The target was the Rap1a immunity protein domain-containing protein from Sphingomonadales.

Target sequence: MTFRKTGVAIATLAAASAALPAPAAASVRDDAQCLMVYSIALGQYEDEKDRDYSIATGLYALVGYFSGKLTSQLGVDSLRSVMTEELAAEVAEDYESIQTRCVAESEQMADAMIAAGEALSGK

Starting nanobody, numbered sequentially along the chain: EVQLVESGGGLVQPGRSLTLSCAASGSTSRMYIMGWYRQAPGKQRELVAAVYSSSTKYADSVKGRFTISRDNAKNSIYLQMNSLRPEDTALYYCARFNIARIEYDYWGQGTQVTVSS

Modelled complex:
């Protein structure tokens, strides 16, 4: 499924389409947005021949983090109901704001992982 | 604000070795990919080596001769360049890719390596 622009305009005409579960809990929707951000980026970096594959490895870690949060709340079968073309279009239209929030959480998680590792090693 | 400061460049004879250093001020997070890039006159900038966590990547032209390493305690990366060739002559840049932002957020000023007899 394309993450770019295909879900943008055409979805406005599907009058009979069931709404997303529009009142998904704010934390679920926020995590799904971040999963979408990093999944789109991962797809782009995996497809580019000249890409630094270390970038893809780092993006896999972020995808794992947000998907783990979602599945712990929803169960794995529910990811399909939130990871939709409509969500991708939403992310694309407000990308900078959403990415800024996702970046802040990702950096906080990375800092916590370093601190935990240092505590375990006695450092 | 983060600064990347390269050192260790210079003029050396073919077959000799150099060690480049790049010290970074800022975060100790592991969500940064650190790497070395080089640009020879009239050519495009190219990746030389990158490191993320314990994973490394090298350009084909330097495999077996160059080794990248990272010292997280000193927030530094190093490039050990052995068996230097005239073709390795270039301005060498240290760069940081912020994985969470999905962009290169800082570049060093570069250090010149010249391999000539």
């Amino acid at each position: 499924m394309t993450f770019r622009k295909t879900g943008v305009a055409i979805a406005t005409l599907a009058a009979a389409s069931a709404a997303l579960p529009a009142p998904a809990a704010a934390s679920v929707r926020d995590d799904a947005q971040c999963l979408m951000v990093y999944s789109i980026a991962l797809g782009q970096y995996e497809d580019e021949k000249d890409r630094d594959y270390s970038i893809a490895t780092g993006l896999y870690a972020l995808v794992g983090y947000f998907s783990g949060k979602l599945t712990s709340q929803l169960g794995v079968d529910s990811l399909r109901s939130v990871m939709t073309e409509e969500l991708a279009a939403e992310v694309a239209e407000d990308y900078e704001s959403i990415q800024t929030r996702c970046v802040a959480e990702s950096e906080q998680m990375a800092d916590a992982m370093i601190a935990a590792g240092e505590a375990l090693s006695g450092k | 604000e983060v600064q990347l400061v390269e050192s260790g460049g210079g003029l050396v004879q073919p077959g000799r070795s150099l060690t480049l250093s790049c010290a970074a001020s800022g975060s100790t997070s592991r969500m940064y990919i650190m790497g070395w890039y080089r640009q020879a006159p009239g050519k495009q900038r190219e990746l030389v080596a990158a490191v993320y966590s314990s994973s490394t990547k090298y350009a084909d032209s330097v495999k077996g001769r160059f080794t990248i390493s990272r010292d997280n305690a000193k927030n530094s990366i190093y490039l050990q360049m052995n068996s230097l060739r005239p073709e390795d002559t270039a301005l060498y840049y240290c760069a940081r890719f912020n994985i969470a932002r999905i962009e290169y957020d800082y570049w060093g000023q570069g250090t010149q390596v010249t391999v000539s007899s």

Every structure and binding outcome described here was predicted by computation rather than measured.

## Trial 1: R101L

Binder R101, in CDR3, lay against target V103 and made a backbone hydrogen bond to target Q99. With R101L, the variant ranked worse than the starting design, which remained the incumbent. It could not be placed reliably on the target, so contacts did not explain the loss, although leucine may have been too short or too nonpolar here.

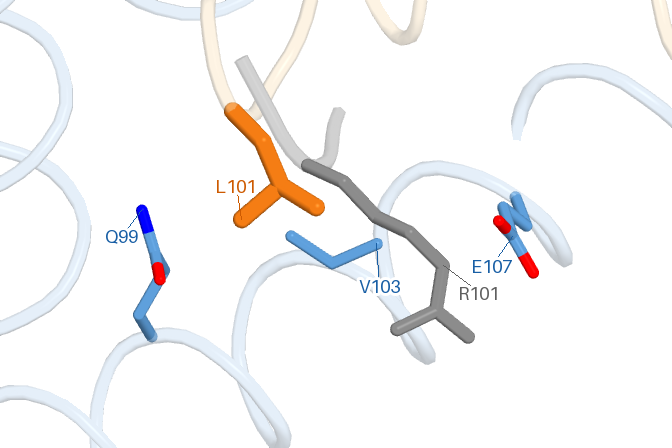
R101L near target Q99, V103 and E107, with the old side chain in gray, the new one in orange and target residues in blue. The close-ups each come from a single predicted structure, whose polar contacts are dashed; the discussion ignores those that don't recur across predictions.

## Trial 2: S29L and I102M

In CDR1, S29L enlarged a serine that grazed target A110, D111 and I114. In CDR3, I102M altered an isoleucine nestled against target Y38, A41 and Y45. Predicted affinity fell. No dependable binding geometry emerged, and the cost could not be assigned to either replacement.

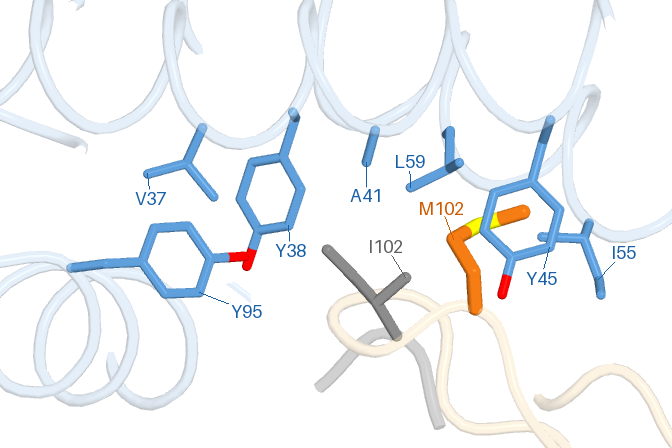
I102M, overlaid on the earlier pose, near target Y38, A41 and Y45.

## Trial 3: I33V, R101E and I102K

I33V shortened a CDR1 residue resting on target S54 and I55. In CDR3, R101E reversed the charge beside target Q99 and V103, while I102K replaced the side chain facing target Y38, A41 and Y45. The variant underperformed in silico and lacked a convincing pose. Placing charged lysine on a largely hydrophobic patch was one plausible cause.

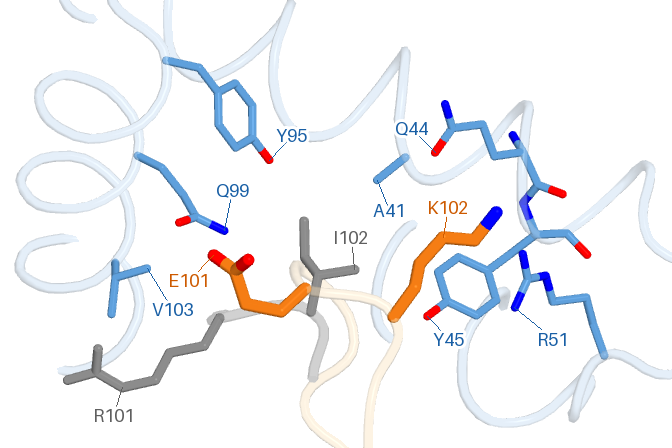
I102K and R101E, overlaid on the earlier pose, near target A41, Y45, Q99 and V103.

## Trial 4: A100L, R101K and I102L

A100L, R101K and I102L changed consecutive CDR3 residues. Binder A100 had touched target V103 and made a backbone hydrogen bond to target Y38, while its two neighbors held the contacts described above. This combination ranked worse. Its placement was uncertain, but since charge was conserved, a poorer fit in shape seemed possible.

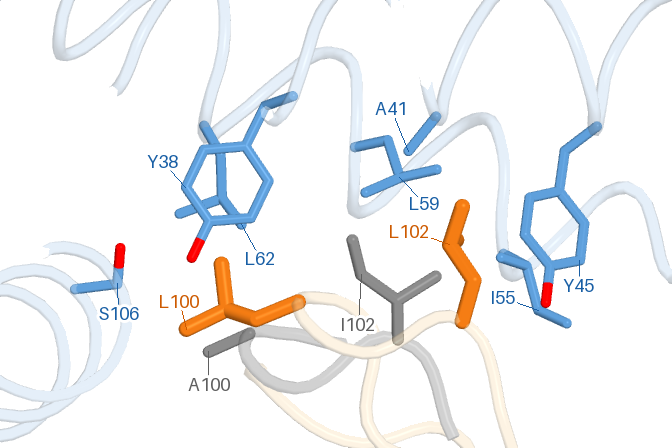
A100L and I102L, overlaid on the earlier pose, near target Y38, A41, Y45 and L62.

## Trial 5: A50N

Binder A50, in CDR2, scarcely reached target D52, a loop residue. With A50N, predicted affinity rose, and the variant became the incumbent. The asparagine formed hydrogen bonds to target D52 and S54. Its amide can both donate and accept such bonds, which probably suited this polar spot better than a methyl group.

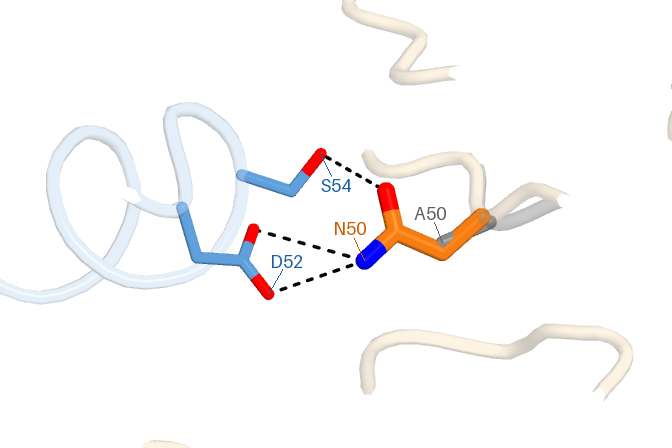
A50N beside target D52 and S54.

## Trial 6: Y52Q

Y52Q removed a CDR2 aromatic ring that lay over target T57 and G58. The variant underperformed the incumbent in silico. Glutamine settled against target S54 instead, binder N50 lost its hydrogen bond to that serine, and binder R30 lost its packing with target I114. Glycine leaves a helix surface exposed, and a flat ring probably covered it better than a flexible amide.

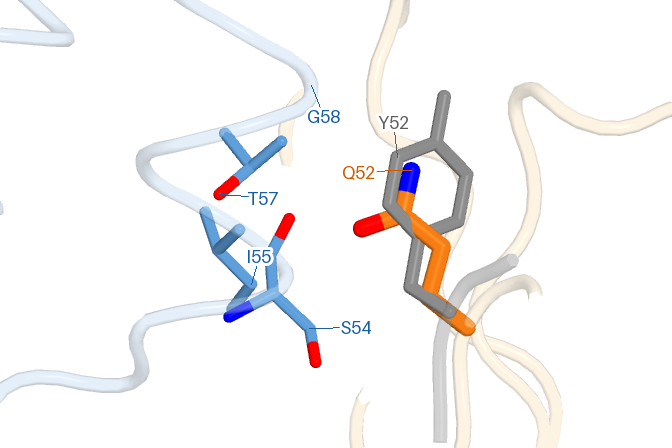
Y52Q beside target S54, I55, T57 and G58.

## Trial 7: R30I, I33V and N98L

In CDR1, R30I changed a residue lying against target I114, and I33V trimmed the one on target S54 and I55. In CDR3, N98L replaced an asparagine that by then only brushed target E107. The variant ranked far better, and all three replacements were carried forward.

Each new side chain kept its predecessor's partners. Elsewhere, binder S55 gained a backbone hydrogen bond to target S54 and a hydrogen bond to target T57, and binder F97 gained packing against target Y45. The nanobody may have seated more closely, but no single replacement could be credited.

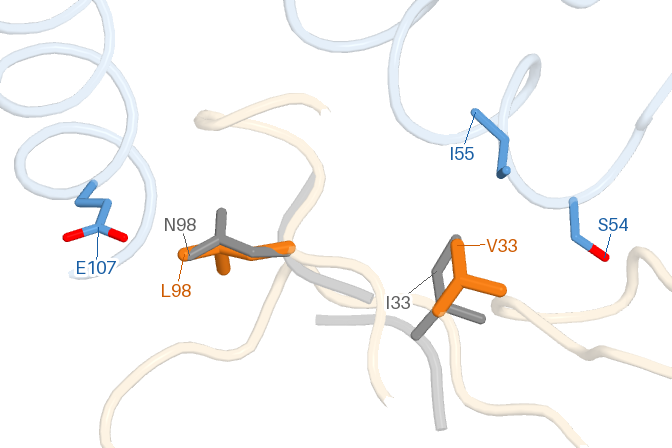
I33V and N98L with target S54, I55 and E107.

## Trial 8: S55N and Y104F

S55N enlarged the CDR2 serine that touched target Y53 and hydrogen-bonded to target S54 and T57. Y104F removed the hydroxyl from a CDR3 tyrosine in marginal contact with target I55. Together they lowered predicted affinity. Binder N55 preserved the serine's interactions and added packing against target S54, whereas binder F104 had no persistent partner. These small differences did not clearly explain the decline.

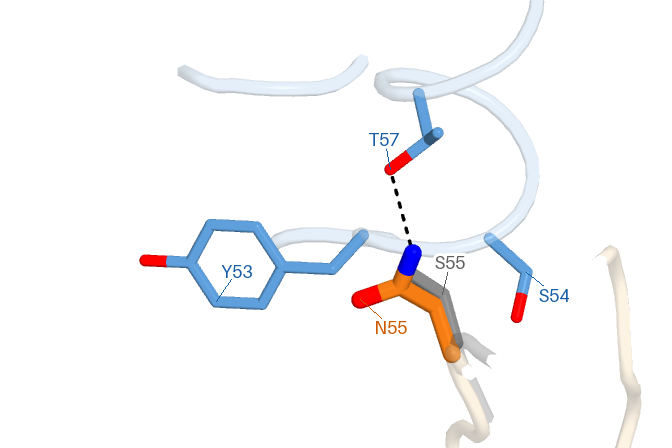
S55N beside target Y53, S54 and T57.

## Trial 9: Y52F and I102V

Y52F took the hydroxyl from the CDR2 ring covering target S54, T57 and G58, and I102V shortened the CDR3 residue against target Y38 and A41. Predicted affinity fell sharply.

The nanobody shifted, leaving its F52 on target S54 alone and its V102 on target Y45 and L59. CDR1 picked up contacts with target S106, E107 and A110, but binder V33 lost its packing and binder N50 its bond to target S54. Either replacement, although conservative, may have disturbed the alignment of the loops.

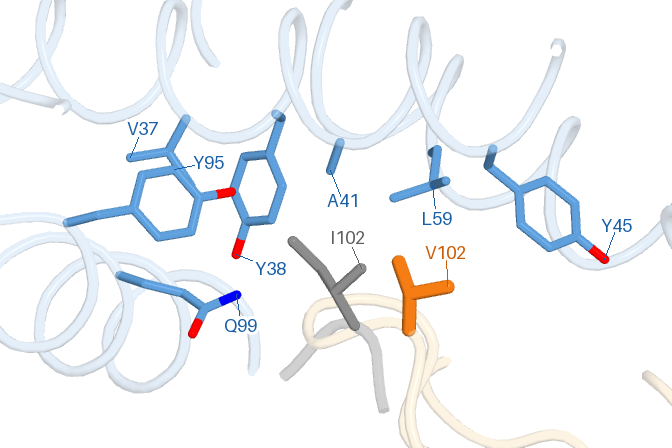
I102V among target Y38, A41, Y45 and L59.

## Trial 10: N50R and R101Y

N50R replaced the CDR2 amide bonded to target D52 and S54, and R101Y put a ring at the CDR3 position contacting target Q99 and V103. The result ranked far worse than the incumbent, with no trustworthy pose. Arginine could in principle pair with target D52, but it may have been too long for a space that suited asparagine. The tyrosine could also have contributed.

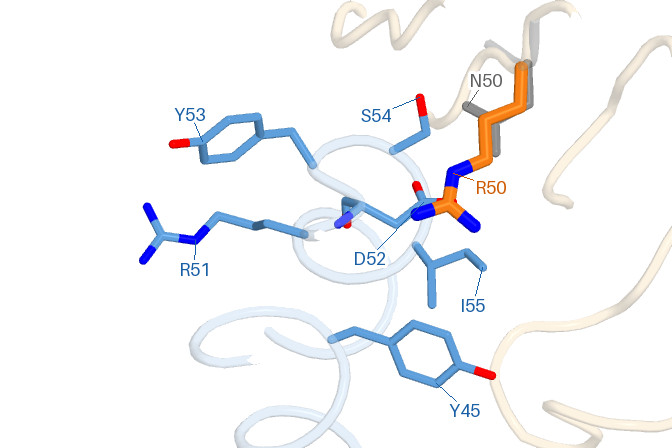
N50R, overlaid on the earlier pose, near target R51, D52 and S54.

## Trial 11: S55G and R101S

S55G removed the CDR2 side chain beside target Y53, S54 and T57, while R101S shortened the CDR3 arginine lying along target V103. The variant underperformed heavily in silico, and its orientation was unresolved. Loss of the serine hydroxyl, greater loop flexibility and loss of the arginine's long aliphatic stem were all possible causes.

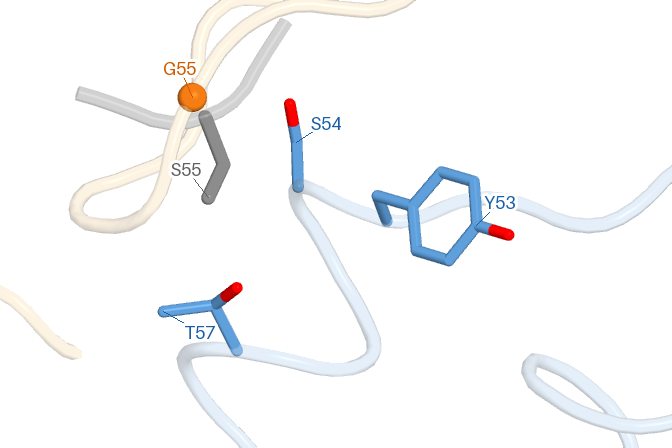
S55G, overlaid on the earlier pose, beside target Y53, S54 and T57.

## Trial 12: M31F, K57F and I99Y

M31F, K57F and I99Y placed an aromatic ring in each CDR. Binder M31 had contacted target L62 and A110, and binder I99 target G58 and L59. Binder K57 had lain along target R51 and D52, forming a salt bridge with target D50 and a hydrogen bond to the backbone of target R51.

Predicted affinity fell steeply, and no reliable complex was obtained. Phenylalanine could not reproduce the lysine's polar interactions, and the other rings may have crowded the target helices.

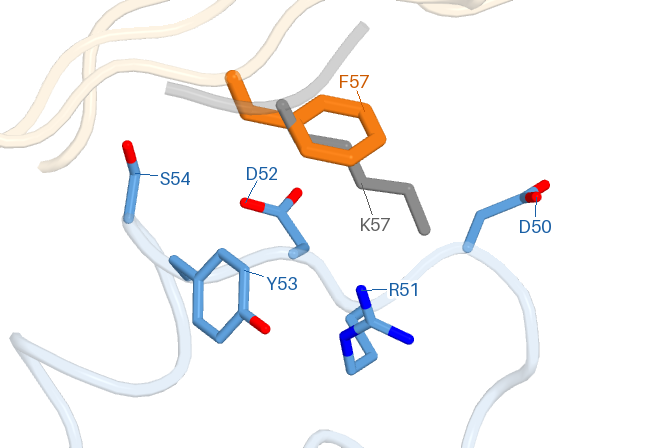
K57F beside target D50, R51 and D52.

## Trial 13: F97R and I102K

F97R and I102K introduced positive charges into CDR3, where phenylalanine had rested on target Y45 and I55 and isoleucine on target Y38 and A41. The pair ranked far worse.

In a displaced pose, binder R97 only skimmed target I55, while binder K102 formed a salt bridge with target E48. CDR1 contacts were rearranged, and binder N50 lost its bond to target D52. The new ion pair apparently could not compensate for the lost hydrophobic packing.

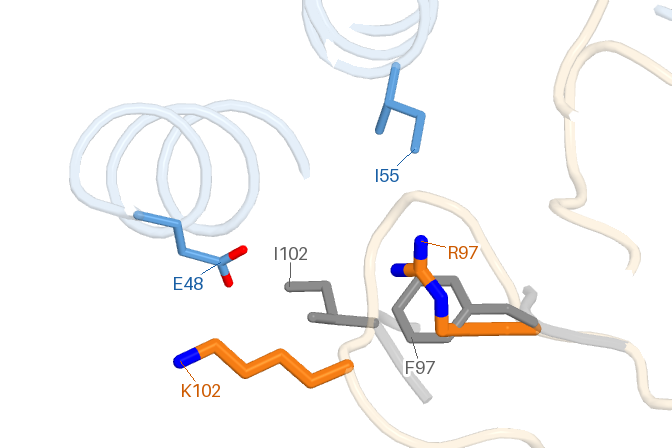
I102K and F97R near target E48 and I55, with the old binder overlaid on the new pose.

## Trial 14: V33I, V51P and F97Y

V33I restored the larger CDR1 residue against target S54 and I55. V51P altered a CDR2 valine in faint contact with target S54, and F97Y added a hydroxyl to the CDR3 ring on target Y45 and I55. In silico, the variant underperformed by a wide margin. Without a credible pose the cause stayed open, although proline, which restricts the backbone and lacks an amide hydrogen, may have distorted CDR2.

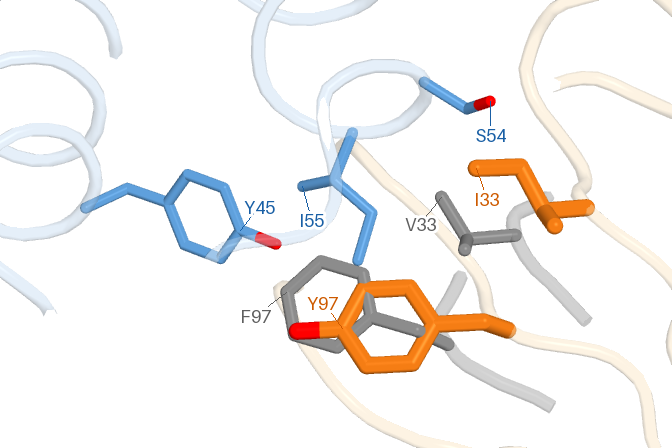
V33I and F97Y with target Y45, S54 and I55.

## Trial 15: A100Y and R101S

A100Y and R101S changed adjacent CDR3 residues that both touched target V103 and made backbone hydrogen bonds to target Y38 and Q99, respectively. A large fall in predicted affinity followed, and the binding mode was undefined. Tyrosine may have been too bulky, but R101S had also appeared in trial 11 and could have accounted for the loss.

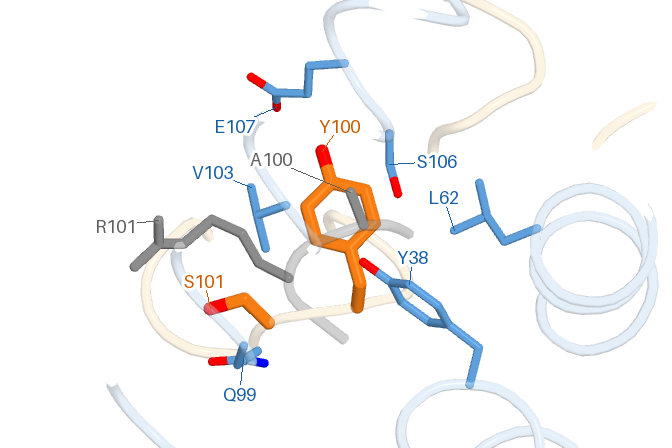
A100Y and R101S, overlaid on the earlier pose, near target Y38, Q99 and V103.

## Trial 16: L98S and A100V

Within CDR3, L98S replaced a leucine that grazed target E107, and A100V modestly enlarged the alanine beside target Y38 and V103. The variant ranked about level with the incumbent, which was retained.

Binder S98 made no lasting contact, while binder V100 kept the alanine's interactions and also reached target S106 and E107. Binder I30 gained contact with target M113, and binder R101 exchanged its bond to target Q99 for a salt bridge with target E107. Gains and losses may have cancelled.

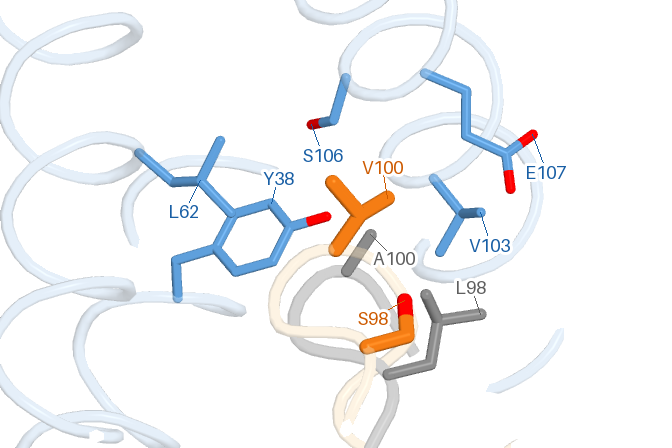
A100V and L98S near target Y38, V103, S106 and E107.

## Trial 17: N50A

N50A returned the CDR2 asparagine bonded to target D52 and S54 to alanine. This single replacement ranked far worse. Alanine made only glancing contact with target S54, and binder S55 lost its backbone bond to that residue while gaining packing against target T57. Together with trial 5, this suggested that the amide's hydrogen bonds helped hold CDR2 in place.

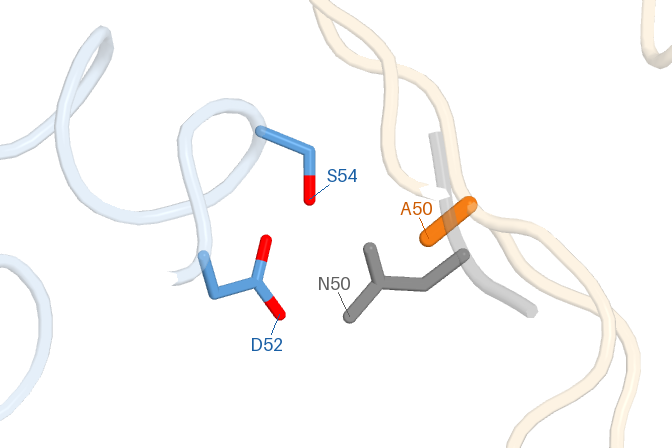
N50A beside target D52 and S54.

## Trial 18: S29R and I30R

S29R and I30R put adjacent arginines into CDR1, where serine had lightly touched target E107 and isoleucine had rested on target I114. The variant outperformed the incumbent in silico and succeeded it.

Binder R29 lay across target D111, I114 and A115 and formed salt bridges with target D111 and E118, while binder R30 paired with target E107. Charge complementarity with this acidic helical face probably explained the gain, although the two contributions were not separated.

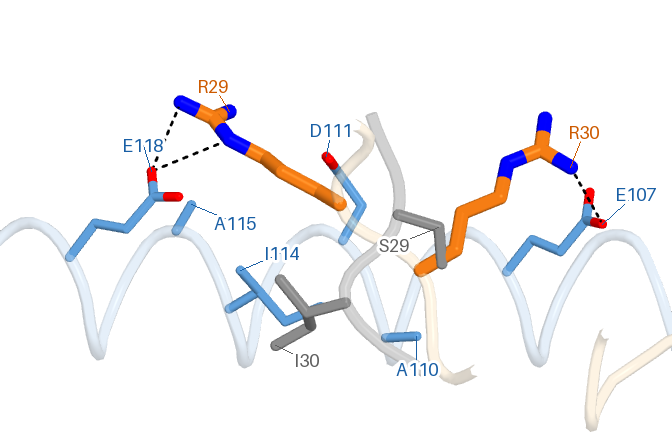
S29R and I30R near target E107, D111, I114 and E118, with the old binder overlaid on the new pose.

## The best design and the target's preferences

The variant from trial 18 was the best overall and ranked far better than the starting design, from which it differed by S29R, I33V, A50N and N98L. Its interface was predicted with confidence.

Final sequence: EVQLVESGGGLVQPGRSLTLSCAASGSTRRMYVMGWYRQAPGKQRELVANVYSSSTKYADSVKGRFTISRDNAKNSIYLQMNSLRPEDTALYYCARFLIARIEYDYWGQGTQVTVSS

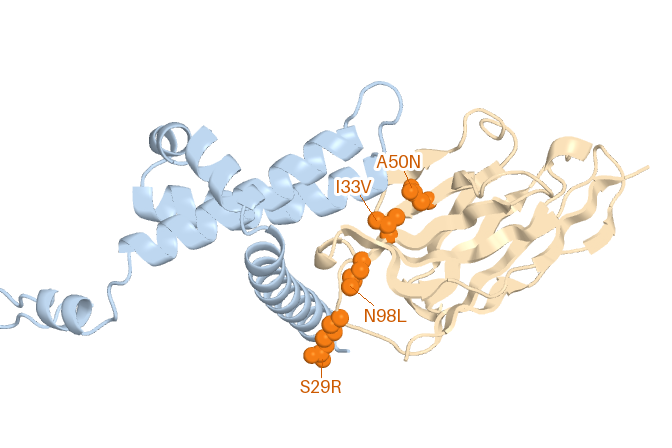
The final complex, with the target in pale blue, the binder in pale orange and side chains differing from the start as orange spheres.

The predictions favored a binder that matched three kinds of surface. Along the polar stretch from target D50 to T57, the clearest preference was for a compact hydrogen-bonding asparagine at binder position 50 and a tyrosine at 52, accompanied by a small serine at 55 and a positive lysine at 57. Over the hydrophobic surface around target Y38, Y45, I55, L59 and L62, they favored the binder's nonpolar M31, V33, F97, I99 and I102, with a small residue at 100 and arginine retained at 101. Opposite the acidic face from target E107 to E118, they favored arginines at binder positions 29 and 30 together.

Single replacements argued against alanine at binder position 50, glutamine at 52 and leucine at 101. Less directly, because the replacements came in combination, the predictions disfavored positive charge at 97 or 102, even conservative changes at 102, aromatic rings at 31, 57, 99 or 100, arginine at 50, and proline or glycine at the CDR2 positions tested.